The target is a hydrogenase expression/formation protein from Pseudomonadota. Its binding site lies across several helices and a loop, where nonpolar side chains sit among charged ones.

Target sequence: MELMGTSPKIDLYSHPLFLRMVNEHGFESCDKDIFPQFLQKPGLSMVVFIEDPNRMKETMDALVIAPELAKSCGLIEHKAVVGPPNARKLAVTYGFKRWPALVFFRDGKYLGAVDGLRLWADLVREADEIMHSEPHYPPSVGIPVRSI

Starting minibinder, 93 residues: SDVRGITLRELVRKMRAEIASIRQIIAKRKLEFAYVITRRALQFLDNVEEHILRHGAEQAEQKFAAIKRFRGQLKELMALVLRLTEEERRRAQ

A model of the two together, with the target as the first chain:
């Protein structure tokens, strides 16, 4: 009998929580080809960048938290989720350090990111501040600047 | 801030017990969102405890100087969970 210290592997894209996010909560699942097209949408967009849940268990919590955040924030018009294998490569442009991350855009222009999961009250406040801010360039990768 | 190692450990223990108590209700009533957001709070407390073990309570106090503010946020979180529980009961009627 194997030791009970290992969890079964999660198949992200077939997992009920992921399918619910896409099929019931209106998130578009974007890969490297779809993501640039998604960003052409006018208005305010939230993009959730997630890691492989077998490497980062917080991914599963983001699948629940991000839809609830979108429901609580009436300003969010478009929603997407970007996962492996493309997520890390696409995310380089946005300079966030912690995963999962919520990245906000207006008319395709970067507004800001909330990287890593926060306590709920802090997440709501930080997202609201970003959604009312002006577009700006994302932080440089590896050289953090306190732009927010 | 006057939080000492004993006081910080006591704060963490107390907050953990409060979260554990409400999570029994959350799990029984299958409040998925509440369950997830309270897991995030437990993870924060785990991070505080890990820092205490590695660096001692005084250094943890400096790093987590906002822990008293977190206690206030926890009370707000617990109030939110109780409200969600009551709303779910009313919808089930």
């Amino acid at each position: 009998m194997e030791l009970m210290g290992t969890s079964p592997k999660i198949d992200l894209y077939s997992h009920p929580l992921f399918l619910r996010m896409v099929n019931e909560h209106g998130f578009e699942s974007c890969d490297k080809d779809i993501f640039p097209q998604f960003l052409q949408k006018p208005g305010l967009s939230m993009v959730v960048f997630i890691e492989d849940p077998n490497r980062m268990k917080e991914t599963m919590d983001a699948l629940v938290i991000a839809p609830e955040l979108a429901k609580s924030c009436g300003l969010i018009e478009h929603k997407a989720v970007v996962g492996p294998p493309n997520a890390r490569k696409l995310a380089v442009t946005y300079g966030f350090k912690r995963w999962p991350a919520l990245v906000f855009f207006r008319d395709g222009k970067y507004l800001g990111a909330v990287d890593g999961l926060r306590l709920w009250a802090d997440l709501v406040r930080e997202a609201d501040e970003i959604m009312h801010s002006e577009p700006h360039y994302p932080p440089s990768v590896g050289i953090p600047v306190r732009s927010i | 801030s006057d939080v000492r190692g004993i006081t910080l450990r006591e704060l963490v223990r107390k907050m953990r017990a409060e979260i554990a108590s409400i999570r029994q209700i959350i799990a029984k009533r299958k409040l998925e969102f509440a369950y997830v957001i309270t897991r995030r709070a437990l993870q924060f407390l785990d991070n505080v405890e890990e820092h205490i073990l590695r660096h001692g309570a005084e250094q943890a106090e400096q790093k987590f100087a906002a822990i008293k503010r977190f206690r206030g946020q926890l009370k707000e979180l617990m109030a939110l969970v109780l409200r969600l529980t009551e709303e779910e009961r009313r919808r089930a009627q």

Every structure and every effect on binding described here comes from computation rather than experiment.

At the start, the binder's helix 2 makes most of the contact. Its Phe33, Val36 and Ile37 cover a patch formed by target Val64, Ile65 and Trp120. Binder Glu32 pairs with target Arg20, and binder Arg39 and Arg40 with target Asp61. Each mutant changes the running best, which is initially this design.

## Mutant 1: Val36Arg, Arg40His, Leu80Tyr

In helix 2, binder Val36 rests on target Asp61, Val64 and Ile65, while Arg40 forms its salt bridge. Leu80, in helix 3, grazes target Trp120. When these changes are applied, contact with the target should weaken sharply. No reliable bound arrangement emerges, plausibly because a large charged residue crowds Val36's place while histidine gives up Arg40's charge.

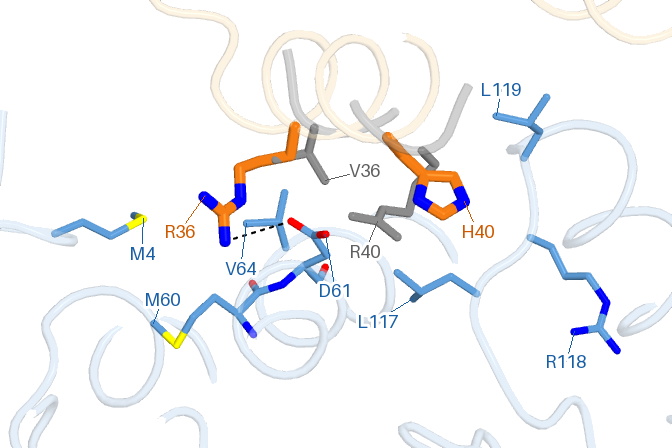
Arg40His and Val36Arg near target Asp61, Val64 and Leu117, with old side chains gray, new ones orange and target residues blue. Here and below, any dashes link polar atoms that lie close in one sampled model; the text counts only contacts that most of the models share.

## Mutant 2: Arg39Asn, Arg40Asn, Leu80Ile

Both binder arginines pair with target Asp61, whereas Leu80 is peripheral. After these changes, the binder likely binds far more loosely. Its placement becomes uncertain, probably because short, neutral asparagines cannot replace those salt bridges.

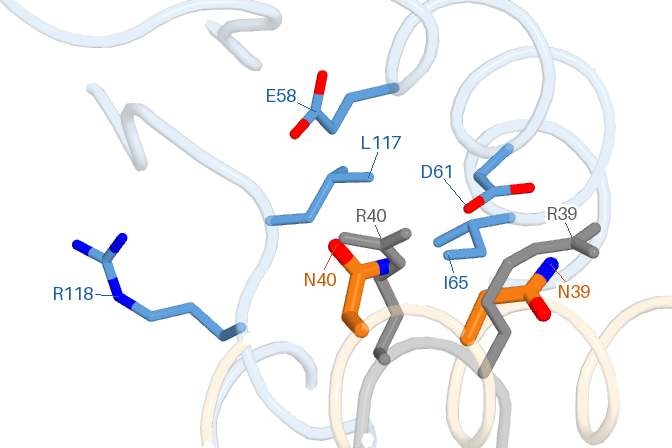
Arg40Asn and Arg39Asn, overlaid on the earlier pose, near target Glu58, Asp61 and Leu117.

## Mutant 3: Ile37Tyr, Arg39Lys

Binder Ile37 leans on target Trp120, and binder Arg39 pairs with Asp61. These changes leave the design a stronger predicted binder, and it becomes the running best.

Lys39 keeps the salt bridge. The larger Tyr37 reaches target Ile65, Leu119 and Trp120 and hydrogen-bonds to the Arg118 backbone. The binder also shifts: helix 3 loses contacts, while Lys14 and Glu18 in helix 1 meet target Asp122 and Leu119, respectively. Either the tyrosine's reach or this repositioning could explain the gain.

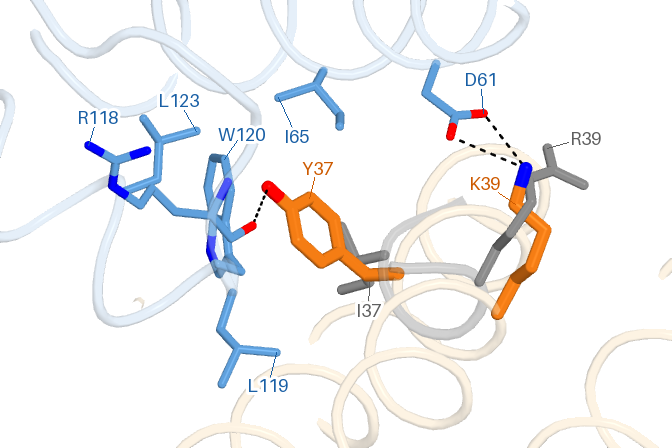
Ile37Tyr and Arg39Lys with target Asp61, Ile65, Arg118, Leu119 and Trp120.

## Mutant 4: Ser21Ala, Tyr37Leu

Binder Ser21, in helix 1, brushes target Trp120, and Tyr37 reaches across to the target's loop. As a variant of the running best, this mutant is predicted to be a much weaker binder. Leu37 touches target Ile65 and Trp120 but releases the loop, and the binder shifts, parting its Lys14 from target Asp122. The repositioning may matter more than leucine itself.

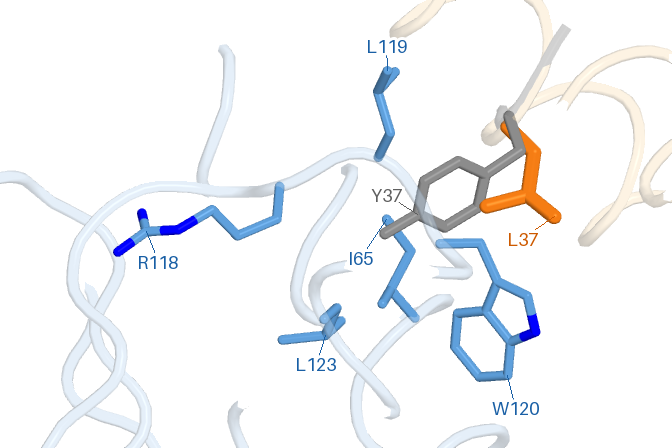
Tyr37Leu among target Ile65, Arg118, Leu119 and Trp120.

## Mutant 5: Glu18Ala, Glu32Lys, Phe44Tyr

Binder Glu18 hydrogen-bonds to the backbone of target Trp120 and Ala121. In helix 2, Glu32 pairs with target Arg20 and Phe44 lies against target Leu119. With these changes, the modelled complex seems much more loosely bound, and has no dependable geometry. Alanine cannot make Glu18's hydrogen bonds, and lysine would face a positive arginine, so either may contribute.

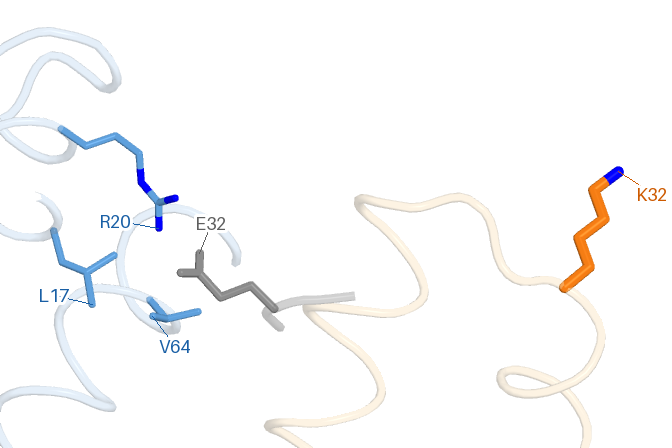
Glu32Lys, overlaid on the earlier pose, beside target Leu17, Arg20 and Val64.

## Mutant 6: Phe33Trp, Lys39Glu

Binder Phe33 contacts target Val64, Glu68 and Trp120, and binder Lys39 pairs with Asp61. Here's the takeaway: predicted binding deteriorates badly. The binder finds no convincing position. Glutamate probably repels Asp61, and tryptophan may be too bulky.

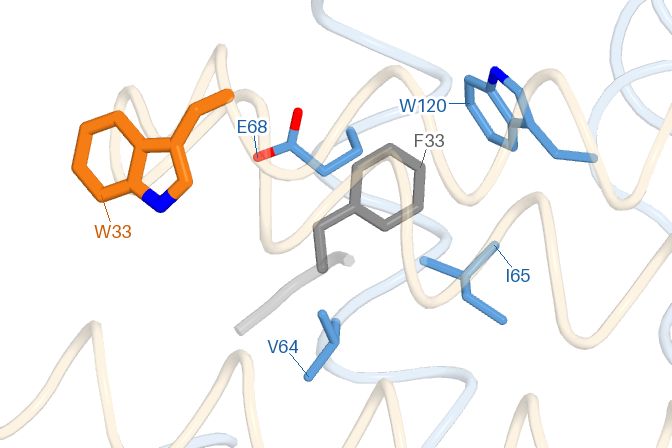
Phe33Trp, overlaid on the earlier pose, among target Val64, Ile65, Glu68 and Trp120.

## Mutant 7: Glu18Gly, Tyr37Phe

Binder Glu18 and Tyr37 both hydrogen-bond to the target's backbone. When both are replaced, contact with the target should weaken greatly. There is no trustworthy complex to inspect, but neither replacement can make those bonds, and glycine may also destabilize helix 1.

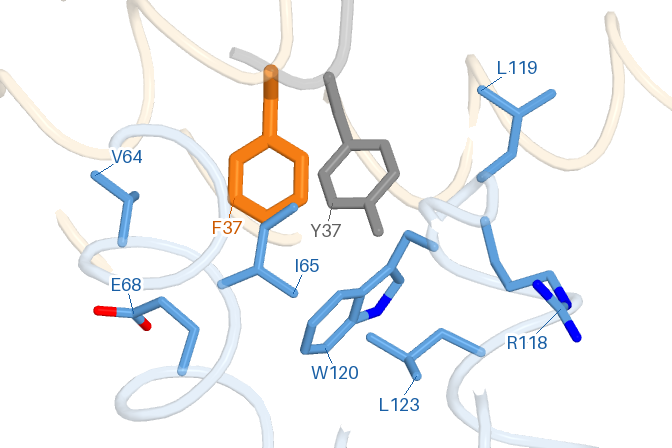
Tyr37Phe near target Ile65, Arg118, Leu119 and Trp120.

## Mutant 8: Ile25His, Phe33Arg, Arg40Glu

Binder Ile25, in helix 1, skims target Trp120, while Phe33 covers the nonpolar patch and Arg40 contacts target Asp61 and Leu117. After these changes, the binder likely binds far more loosely, and it cannot be placed reliably. Charge on the nonpolar patch and an acid facing Asp61 are both plausible causes.

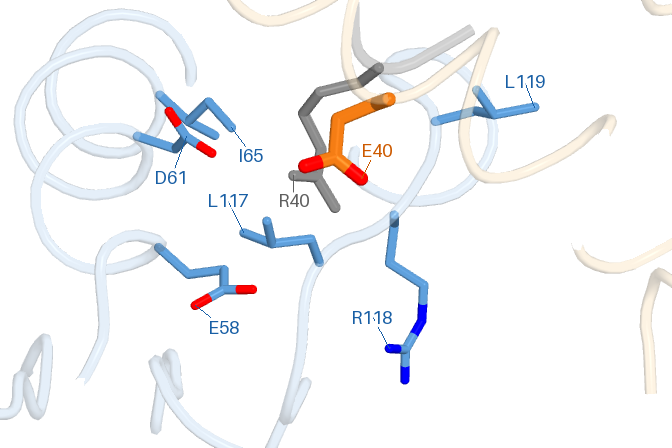
Arg40Glu near target Glu58, Asp61 and Leu117.

## Mutant 9: Arg40Glu, Ala41Lys, Phe44Val

Along helix 2, Arg40 pairs with target Asp61, Ala41 just reaches target Leu119, and Phe44 rests against that leucine. These changes leave a much weaker predicted binder with no settled position. Charge reversal is again a suspect, though lysine may crowd Leu119 and valine may fall short of it.

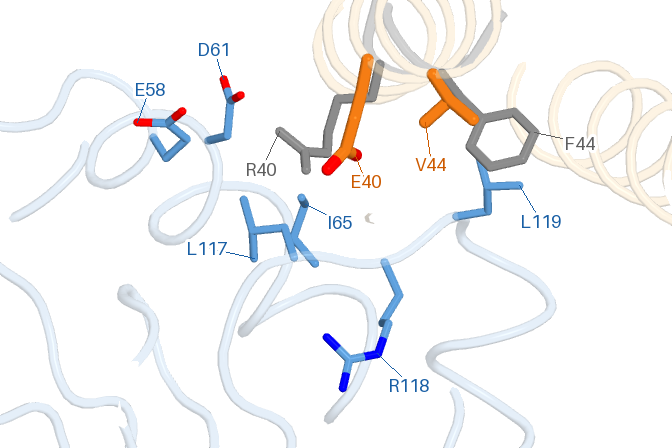
Arg40Glu and Phe44Val, overlaid on the earlier pose, near target Glu58, Asp61 and Leu119.

## Mutant 10: Lys39Asn, Phe44Tyr

Binder Lys39 and Phe44 contact target Asp61 and Leu119, respectively. As a variant of the running best, this mutant is expected to be a weaker binder. Tyr44 still lies on Leu119, but Asn39 makes no lasting contact, so the missing salt bridge is the likelier cause.

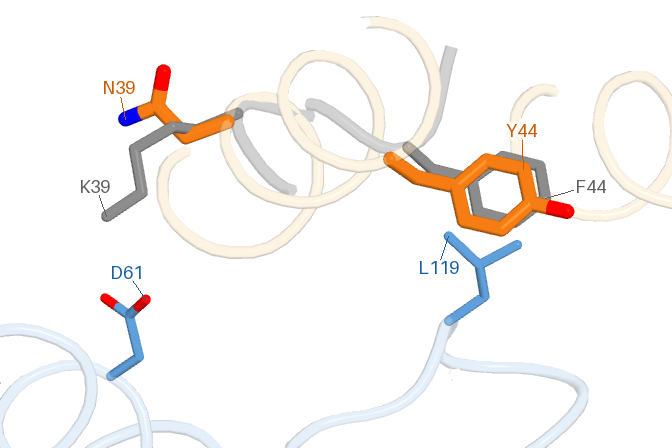
Phe44Tyr and Lys39Asn with target Asp61 and Leu119.

## Mutant 11: Lys39Arg, Asn47Arg

Binder Lys39 pairs with target Asp61, while Asn47, farther along helix 2, has no stable partner on the target. With these changes, the modelled complex seems more tightly bound, and both are carried forward.

Arg39 keeps the salt bridge, and Arg47 makes no consistent contact. Elsewhere, binder Arg40 gains target Glu58, binder Phe33 gains Ile65, and binder Ser1 hydrogen-bonds to target Arg98. A subtle adjustment of the interface may be responsible, but the contacts do not single out either change.

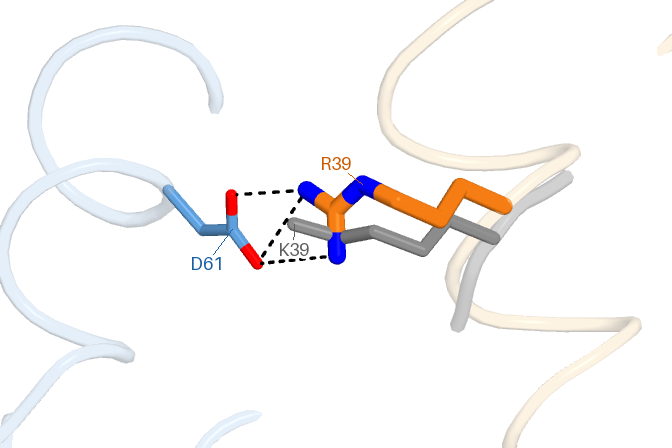
Lys39Arg beside target Asp61.

## Mutant 12: Glu32Lys, Phe33Asp

Binder Glu32 pairs with target Arg20, and binder Phe33 covers Val64, Ile65, Glu68 and Trp120. The takeaway here is that predicted binding deteriorates steeply. Lys32 loses the salt bridge, while Asp33 lets go of Ile65 and Trp120 and sits near the negative Glu68. Lost packing and mismatched charge probably add up.

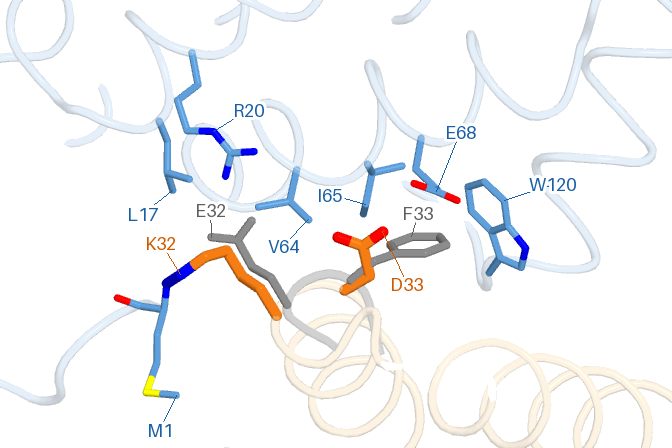
Phe33Asp and Glu32Lys near target Arg20, Val64, Glu68 and Trp120.

## Mutant 13: Arg39Gly, Phe44Leu

Binder Arg39 holds target Asp61, and binder Phe44 touches Leu119. When these changes are applied, contact with the target should weaken markedly. Leu44 still meets Leu119, but Gly39 has no partner, and binder Arg40 loses target Glu58. The lost salt bridges and a more flexible helix are likely reasons.

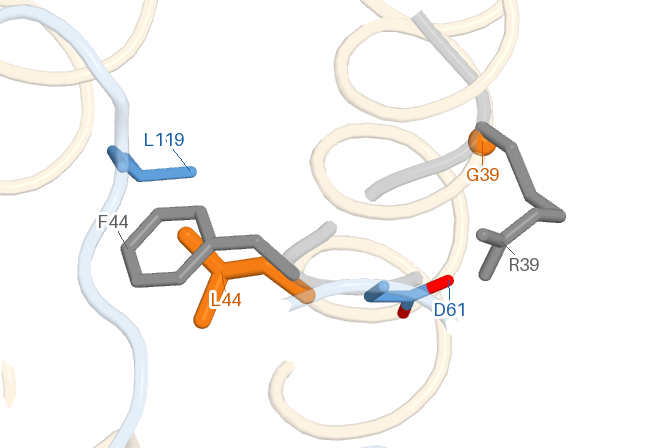
Phe44Leu and Arg39Gly with target Asp61 and Leu119.

## Mutant 14: Lys30Ser, Phe33Leu, Tyr37Ile

Lys30, in a binder loop, pairs with target Glu68. Binder Phe33 and Tyr37 both lie against target Ile65 and Trp120. After these changes, the binder likely binds much more tightly, and it becomes the running best.

Ser30 gives up the salt bridge, Leu33 retains Ile65, Glu68 and Trp120, and Ile37 keeps only Trp120. In helix 1, binder Ile25 settles onto Trp120 and Arg13 pairs with target Asp122. Smaller side chains may let the helices seat better, although the contacts alone do not explain so large a gain.

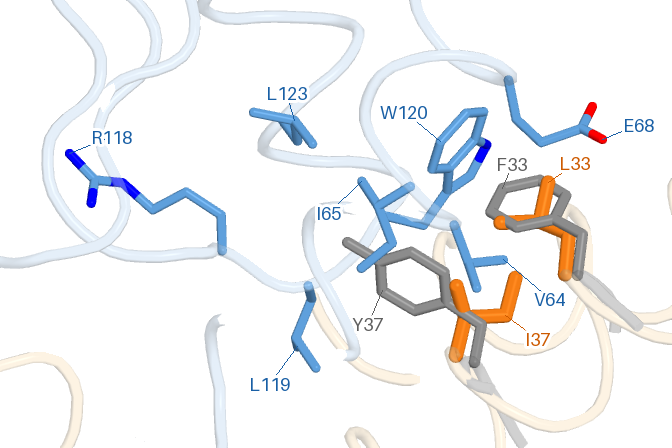
Phe33Leu and Tyr37Ile among target Ile65, Glu68, Leu119 and Trp120.

## Mutant 15: Gln24Glu, Ser30Lys, Ile37Leu

Binder Gln24, in helix 1, has no regular target contact, Ser30 grazes target Glu68, and Ile37 rests on target Trp120. These changes leave a binder predicted to be about equally good, so the running best stays. Glu24 remains unengaged, Lys30 regains its salt bridge and Leu37 adds target Ile65. Unless the effects cancel, these extra contacts seem to be worth little.

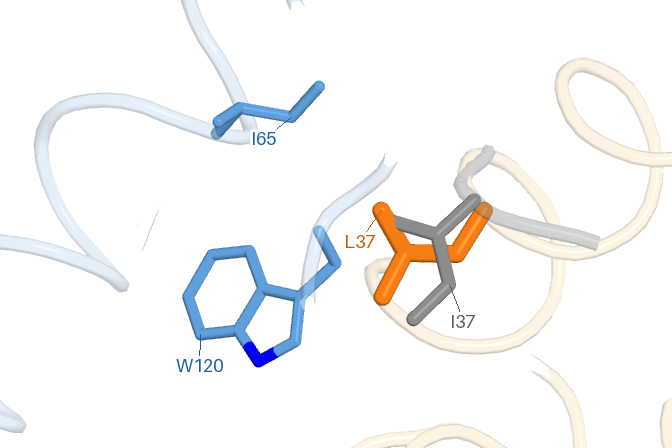
Ile37Leu beside target Ile65 and Trp120.

## What the target wants

The overall best is mutant 14: SDVRGITLRELVRKMRAEIASIRQIIAKRSLELAYVITRRALQFLDRVEEHILRHGAEQAEQKFAAIKRFRGQLKELMALVLRLTEEERRRAQ

It is predicted to bind far better than the start, through a confidently modelled interface. Positions 37 and 39 are back to their original residues, so the net changes are Lys30Ser, Phe33Leu and Asn47Arg.

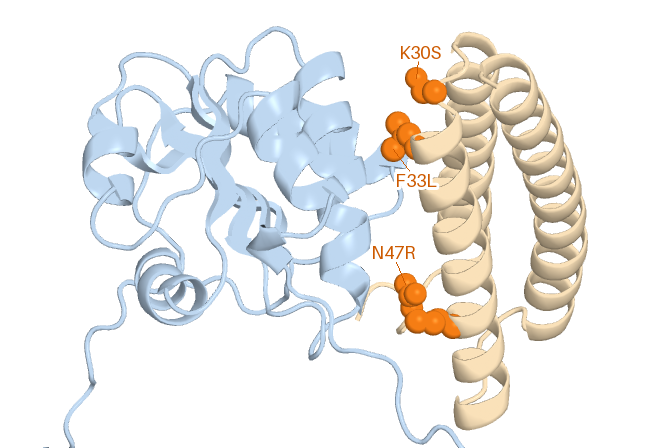
The final complex, with the target pale blue, the binder pale orange and side chains that differ from the start as orange spheres.

The predictions favor a nonpolar center, with binder Leu33, Val36 and Ile37, joined by Ile25, covering target Val64, Ile65 and Trp120. Medium-sized aliphatic residues at 33 and 37 appear in the best combination, and binder Phe44 extends the packing to target Leu119.

Around this center they favor complementary polar groups. Binder positions 39 and 40 call for long, positive side chains facing target Asp61, with 40 also reaching Glu58. Binder Glu32 pairs with target Arg20, binder Arg13 and Lys14 with target Asp122, and binder Glu18 hydrogen-bonds to the backbone of target Trp120 and Ala121.

They disfavor removing or reversing the charge at 39 or 40, placing charge at 33 or 36, putting lysine at 32, and trimming Glu18. Every mutant combines several changes, so these preferences are inferences, best supported where they recur.